# Antibody Fv variants against a glutaredoxin domain-containing protein

The target is a glutaredoxin domain-containing protein: MKKLVKFEQPGCTPCAMVSNYLKEELNVPHESVDVTVHPEFAAHYELASVPTVLLLEVAKQEDVIGEELGRSIKFNPEELDELVEKLRS

The starting Fv, numbered sequentially along each chain, is: VH: EVQLVQSGAEVKKPGSSVKVSCKASGGTFSNLTISWVRQAPGQGLEWMGVIFVINGKTNYAQKFQGRVTITADESTSTAYMELSSLRSEDTAVYYCARGGNENFFLSYLFYWGQGTLVTVSS VL: NFMLTQPHSVSESPGKTVTISCTRSSGSVFEYNYQWYQQRPGSAPTTVIYDADKRPSGVPDRFSGSIDSSSNSASLTISGLKTEDEADYYCQSYDDSRRTLVFGGGTKLTVL

The predicted pose of the binder on its target:
């Protein structure tokens, strides 16, 4: 199954902008993961910054480890639109 | 106190390998990202690769893919960079560098080791 | 894939202000983070700016970083130049397509 996961950390203003865009403009759910609590995911996906949104193929809905189908870095509406197109396809 | 201490200078022959160590102190070693950067005499900085110590995952610049191996030993808090099939163009100072204490990302280098001169000559 | 282009050298007098540019060849400069490293002769690099405009503890506030969309470049500005600022300066960014770091070619700052 496909899901969107947003990696974030406390005090990240563009992380909130991404959540608002996904919710208000694209009307899609996403999971948020704090990298300061889960640094192993930053290493697993080789994250460079937050926010980073991954489109994942996972075995179970609660999984955060899965196949990366795409990513969006910082607040980038064009990239977010592309991820949601893939999610819905 | 954060400190990265590297092994001493080496003189190598073409075709051989070199392994440079980088001992980290301060902070939690398992949470570090450690990059290796080299600088040929009179030249700029060149990124070679990274290790994420927490899971041992590595990524290398395409130029060094197949010749570079970066490893970490958690029991000694030491990272290693091994470069094989050495040639004269590999003569450079090799630096290890890491991110900040609460930074788990590849994106920048915050603390730097003192550098290790590797000379490749016949 | 992108390159970061810096001027080869810049010079300015003590007490004055210098700006060193770092021009990105592709992609918007606002979409990525930039770091600046100082390297004095015979020494390891040190980090003077990270995340485009932030200073590590111990770096004087006369060092500042900025982004300019019209030129698609990041900049390091050093005000109140001191002779100790004479060094090589490198910008750096992240290449997300290759998951690699990219350095600019470096700028030699001379304080006359």

All structures and effects on binding below come from a model, and none has been measured.

## Heavy-chain F105L + light-chain R99T

Heavy-chain F105 rests against target V35, A42 and L47 through V50. Light-chain R99 touches target E46 and forms a salt bridge with E68, close to the like-charged R71. With leucine and threonine in their places, predicted affinity is far lower. The candidate cannot be reliably placed on the target, so the lost salt bridge is only a possible cause.

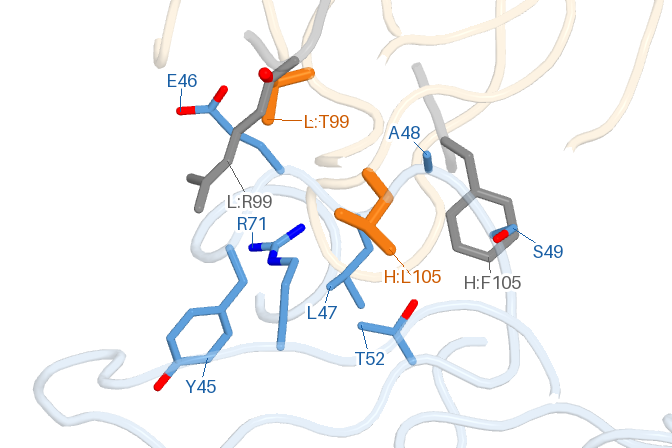
Heavy-chain F105L + light-chain R99T is overlaid on the parent's pose near target E46, L47 and R71, with old side chains gray, new ones orange and target residues blue. Only one of the repeated predictions is pictured each time, with dashes for its possible hydrogen bonds; some don't hold up in repeat predictions, and the text doesn't count them.

## Light-chain Y94H

Light-chain Y94 lies against target A48. Histidine here is predicted to be harmless but no improvement, and the parent sequence stays. H94 keeps the contact, and heavy-chain L106 gains a backbone hydrogen bond with target L47. One flat ring can apparently stand in for another.

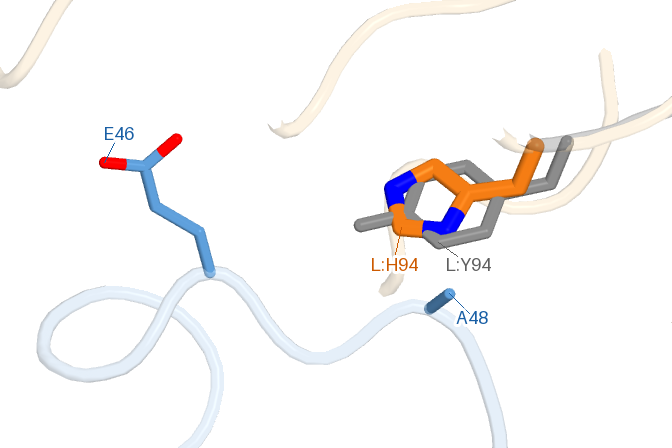
Light-chain Y94H is shown with target E46 and A48.

## Heavy-chain F104R + light-chain Y94E

Charged residues replace heavy-chain F104, which covers target T36 and P39, and light-chain Y94, next to target A48. This candidate is less likely to bind, by the model. Its pose is uncertain, but both changes plausibly put charge against largely nonpolar surface.

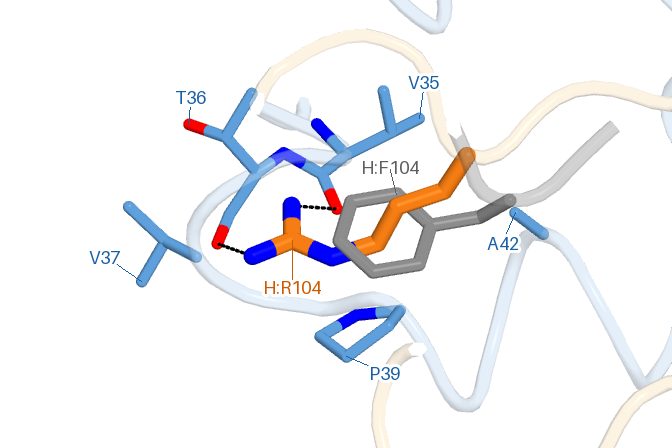
Heavy-chain F104R appears beside target T36, P39 and A42.

## Light-chain N33D + R99N

Light-chain N33 hydrogen-bonds to target K74, while R99 meets target E46 and E68. Changing them to aspartate and asparagine is expected to reduce affinity. No dependable pose emerges. Both candidates lacking R99 fare poorly, which suggests that its pairing with E68 matters, though neither isolates it.

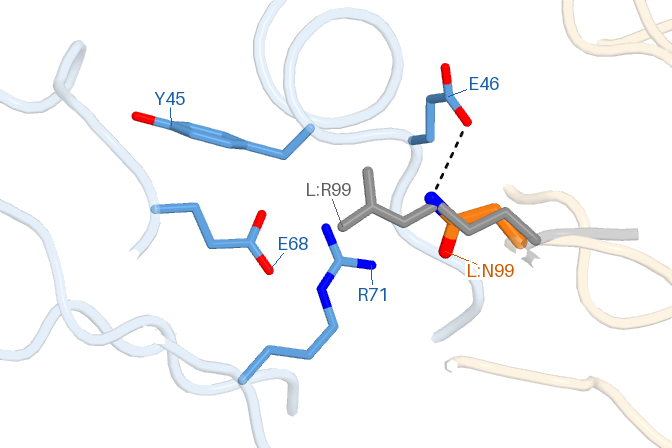
Light-chain R99N is drawn with target E46, E68 and R71.

## Heavy-chain K57P

Heavy-chain K57 donates a hydrogen bond to the backbone of target H44 and forms a salt bridge with E46. With proline, predicted affinity decreases. The new contacts are unresolved, but proline can supply neither interaction and may also distort the loop.

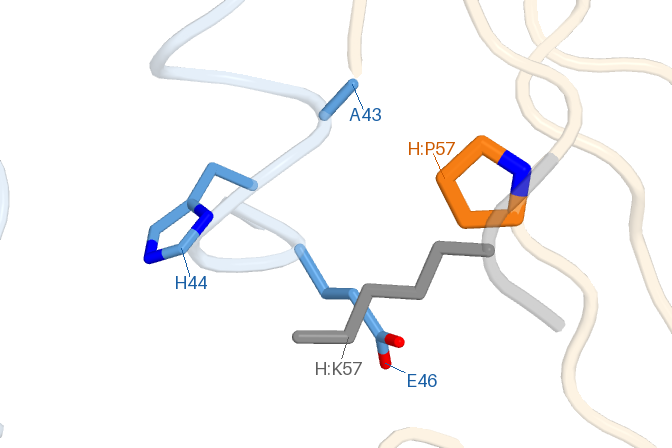
Heavy-chain K57P is shown near target A43, H44 and E46.

## Heavy-chain F104G + F105G

These two heavy-chain rings span target V35, T36, P39, A42 and L47 through V50. Replacing both with glycine is predicted to be harmful. The model settles on no clear arrangement, probably because CDR-H3 loses much of its nonpolar surface and becomes more flexible.

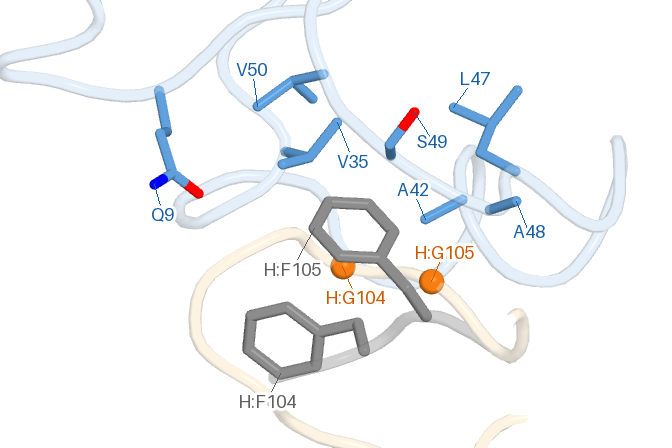
Heavy-chain F104G + F105G appears with target V35, A42 and L47 through V50.

## Light-chain Y94G

Glycine removes the light-chain ring that contacts target A48. Predicted affinity decreases sharply, and no trustworthy pose is found. Since histidine is tolerated, the position seems to need a ring's bulk more than tyrosine specifically.

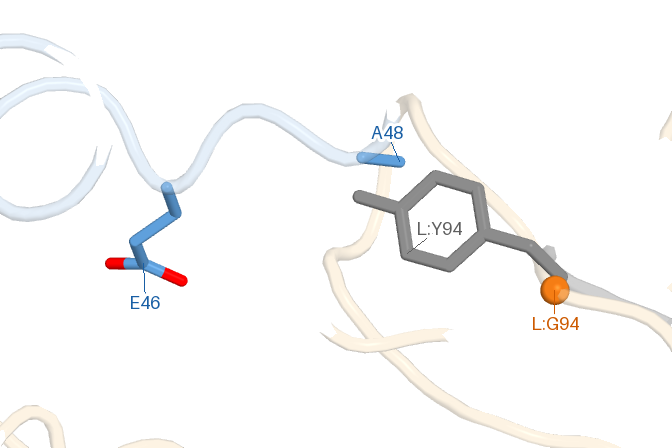
Light-chain Y94G is superimposed on the parent's pose beside target E46 and A48.

## Light-chain E31R + N33Y

Light-chain E31 only grazes target K74 and N76, and N33 hydrogen-bonds to K74. With arginine and tyrosine, predicted affinity is higher, and this candidate becomes the parent sequence. R31 forms a salt bridge with target E79, while Y33 lies against target S49 and K74. The gain could come from the charge reversal near an acidic residue, the added packing, or both.

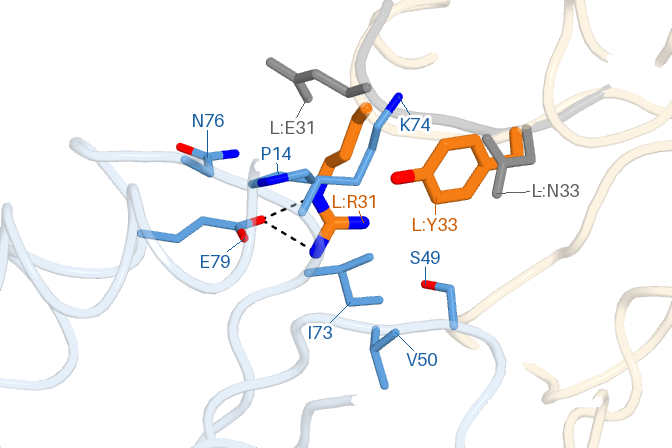
Light-chain E31R + N33Y is shown with target S49, K74, N76 and E79.

## Light-chain F30L + Y33R

Light-chain F30 hydrogen-bonds through its backbone to target K74, and Y33 contacts target S49 and K74. The paired change is expected to reduce affinity and is not kept. L30 preserves the backbone bond. R33 still touches S49 and bonds to the backbone of target V50, but no longer contacts K74. A positive side chain may be a poor neighbor for that lysine, although F30L could also contribute.

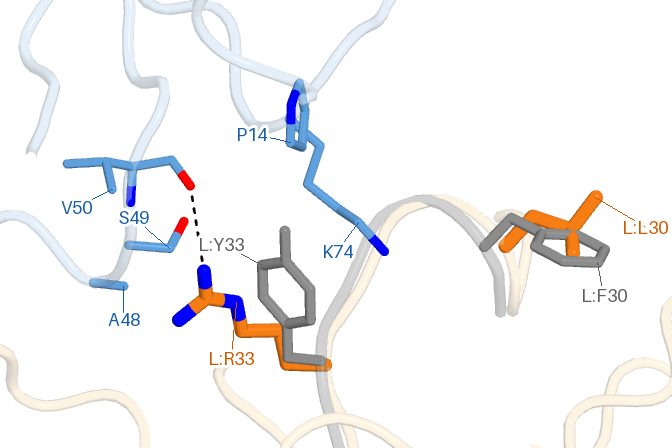
Light-chain F30L + Y33R appears near target S49, V50 and K74.

## Heavy-chain F105L + light-chain Y33I

Leucine replaces heavy-chain F105, which sits among target V35, A42 and L47 through V50, and isoleucine replaces light-chain Y33, beside target S49 and K74. Together they are predicted to be helpful, and both carry forward.

L105 gives up V35 and A42 but holds L47 through V50, and I33 keeps both of tyrosine's partners. Heavy-chain L106 now touches target A48, and heavy-chain S107 gains a backbone-to-backbone hydrogen bond with it. Smaller side chains may let CDR-H3 settle closer to this target loop. The result also hints that R99T accounts for the first candidate's loss, though the parent sequences differ.

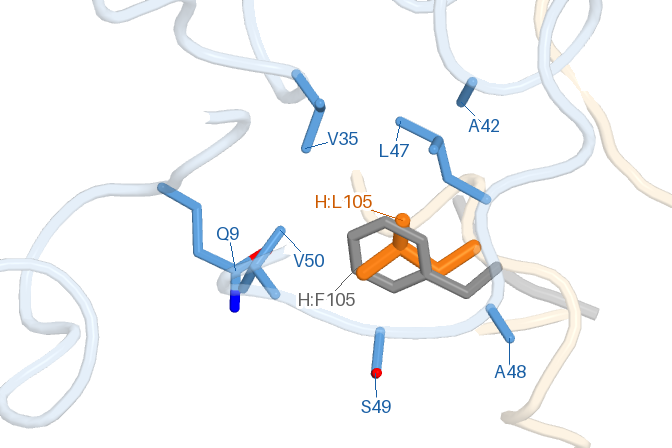
Heavy-chain F105L is drawn among target V35, A42 and L47 through V50.

## Light-chain A52D

Light-chain A52, in CDR-L2, has no consistent contact with the target. With aspartate, predicted affinity increases greatly, and the change joins the parent sequence. D52 forms a salt bridge with target K74, and heavy-chain L105 gains contact with target V35. The likely benefit is a countercharge for a lysine already held by CDR-L1.

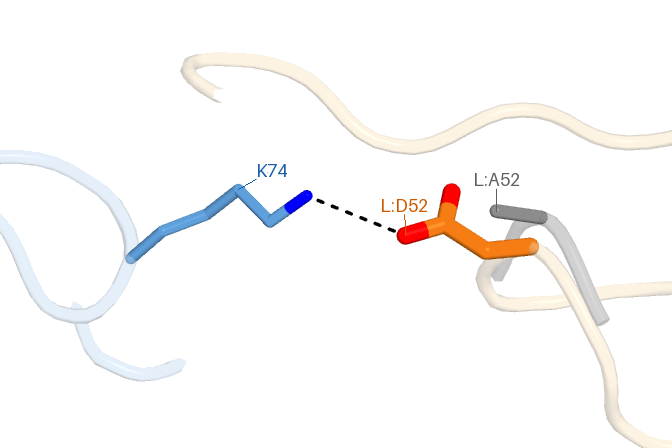
Light-chain A52D is shown with target K74.

## Heavy-chain E102L + F104Y

Heavy-chain E102 scarcely reaches target T36, whereas F104 covers both T36 and P39. With leucine and tyrosine, the candidate is much less likely to bind, by the model. Local contacts look similar, but heavy-chain N31, F52 and L105 lose target P39, A42 and V35, respectively. Either change may shift how the heavy chain sits.

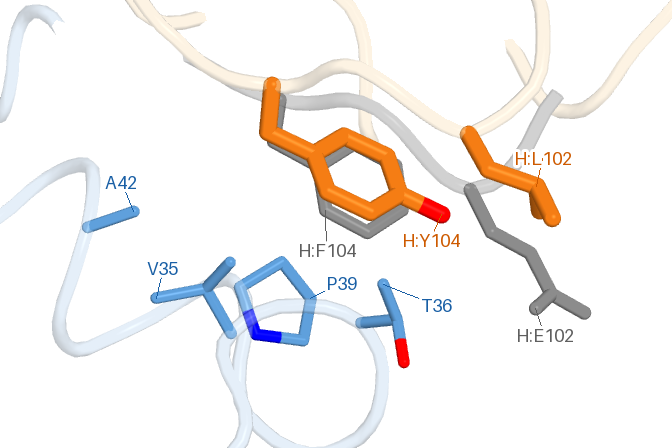
Heavy-chain E102L + F104Y appears beside target V35, T36, P39 and A42.

## Heavy-chain Y108W

Heavy-chain Y108 only brushes target A48 and S49. Tryptophan is predicted to be very harmful. It makes marginal contact with A48, while heavy-chain N31, F52 and L105 again lose target P39, A42 and V35. The larger ring presumably displaces its neighbors, so even a peripheral position may have little room to spare.

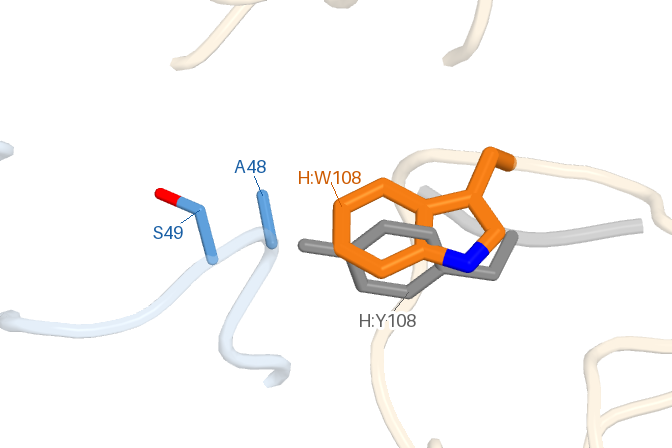
Heavy-chain Y108W is drawn with target A48 and S49.

## Heavy-chain F52I + S107D

Heavy-chain F52 lies across target A42, A43 and E46, and S107 bonds to the backbone of target A48 through both its main chain and its hydroxyl. Predicted affinity is much lower with isoleucine and aspartate.

I52 loses A42, and D107 touches target A48 and S49 but lacks the side-chain bond. Heavy-chain N31 and I54 also lose their hold on the target helix at P39 and E40. New contacts, including hydrogen bonds from heavy-chain N55 and N103 to target A43 and Q9, apparently cannot compensate.

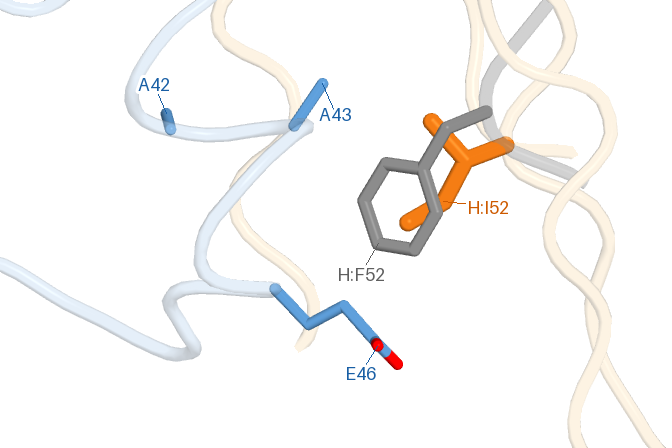
Heavy-chain F52I is shown against target A42, A43 and E46.

## Heavy-chain I54T + L105F

Heavy-chain I54 contacts target P39 and E40, and L105 contacts target V35 and L47 through V50. Introducing threonine and restoring phenylalanine is expected to reduce affinity severely. T54 touches target A43 instead, and F105 regains target A42. Meanwhile, heavy-chain N31, F52 and L106 lose target P39, A42 and A48. Weaker helix packing and crowding by the ring are both plausible, and this candidate cannot separate them.

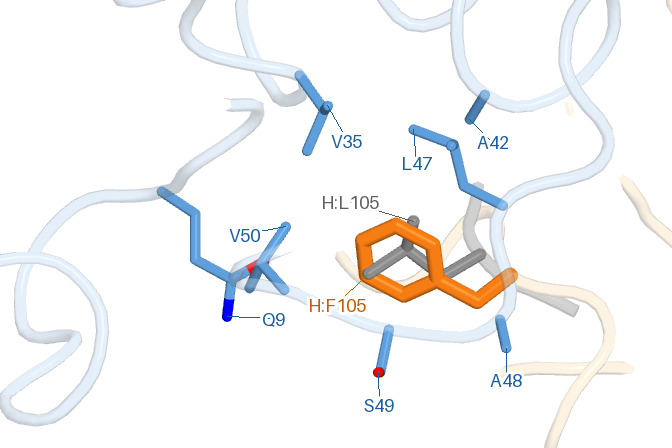
Heavy-chain L105F appears among target V35, A42 and L47 through V50.

## Heavy-chain F104R + S107G

Heavy-chain F104 rests on target T36 and P39, and S107 hydrogen-bonds to target A48. With arginine and glycine, predicted affinity decreases steeply. R104 retains only P39, G107 keeps only the main-chain bond, and heavy-chain F52 loses target A42. The missing ring, the missing hydroxyl or both probably loosen the fit.

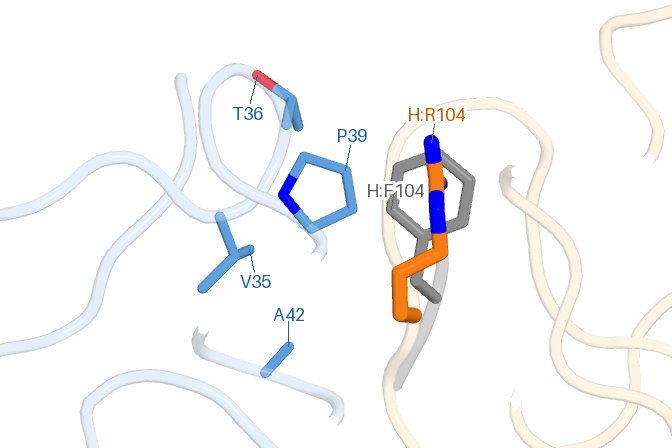
Heavy-chain F104R is drawn near target T36, P39 and A42.

## Heavy-chain N31Q

Heavy-chain N31 touches target P39. Glutamine leaves predicted affinity essentially unchanged, so the parent sequence is retained. Q31 makes the same contact, suggesting that either amide fits.

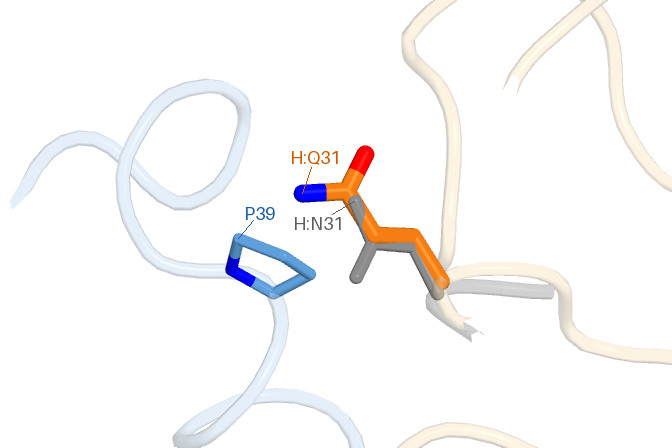
Heavy-chain N31Q is shown beside target P39.

## The resulting design and what the predictions favor

The best candidate carries heavy-chain F105L and light-chain E31R + N33I + A52D, and its predicted affinity is far higher than that of the starting Fv.

Its sequence is: VH: EVQLVQSGAEVKKPGSSVKVSCKASGGTFSNLTISWVRQAPGQGLEWMGVIFVINGKTNYAQKFQGRVTITADESTSTAYMELSSLRSEDTAVYYCARGGNENFLLSYLFYWGQGTLVTVSS VL: NFMLTQPHSVSESPGKTVTISCTRSSGSVFRYIYQWYQQRPGSAPTTVIYDDDKRPSGVPDRFSGSIDSSSNSASLTISGLKTEDEADYYCQSYDDSRRTLVFGGGTKLTVL

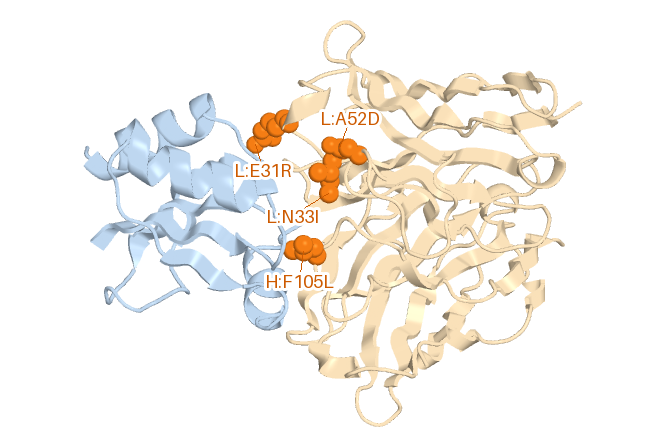
The whole final complex shows the target in pale blue and the Fv in pale orange, with side chains that differ from the start as orange spheres.

In the heavy chain, the predictions favor closely fitted nonpolar side chains. F52, I54 and F104 cover the target helix around P39 and A43, while leucine at 105 meets target V35 and the L47 to V50 loop. Heavy-chain L106 and S107 hydrogen-bond to that loop's backbone, with serine also contributing its hydroxyl. In the light chain, the preference is for a ring at 94 beside target A48 and an uncharged packing residue at 33 beside target S49 and K74.

Around this core, the predictions favor complementary charges. The clearest case is light-chain D52 with target K74. Heavy-chain K57 pairs with target E46, and light-chain R31 and R99 pair with target E79 and E68, although these arginines are tested only in combined changes.

The predictions argue against glycine at light-chain 94, proline at heavy-chain 57 and tryptophan at heavy-chain 108. Less directly, the paired changes warn against charge at light-chain 33 and against replacing heavy-chain F52, I54, F104 or S107.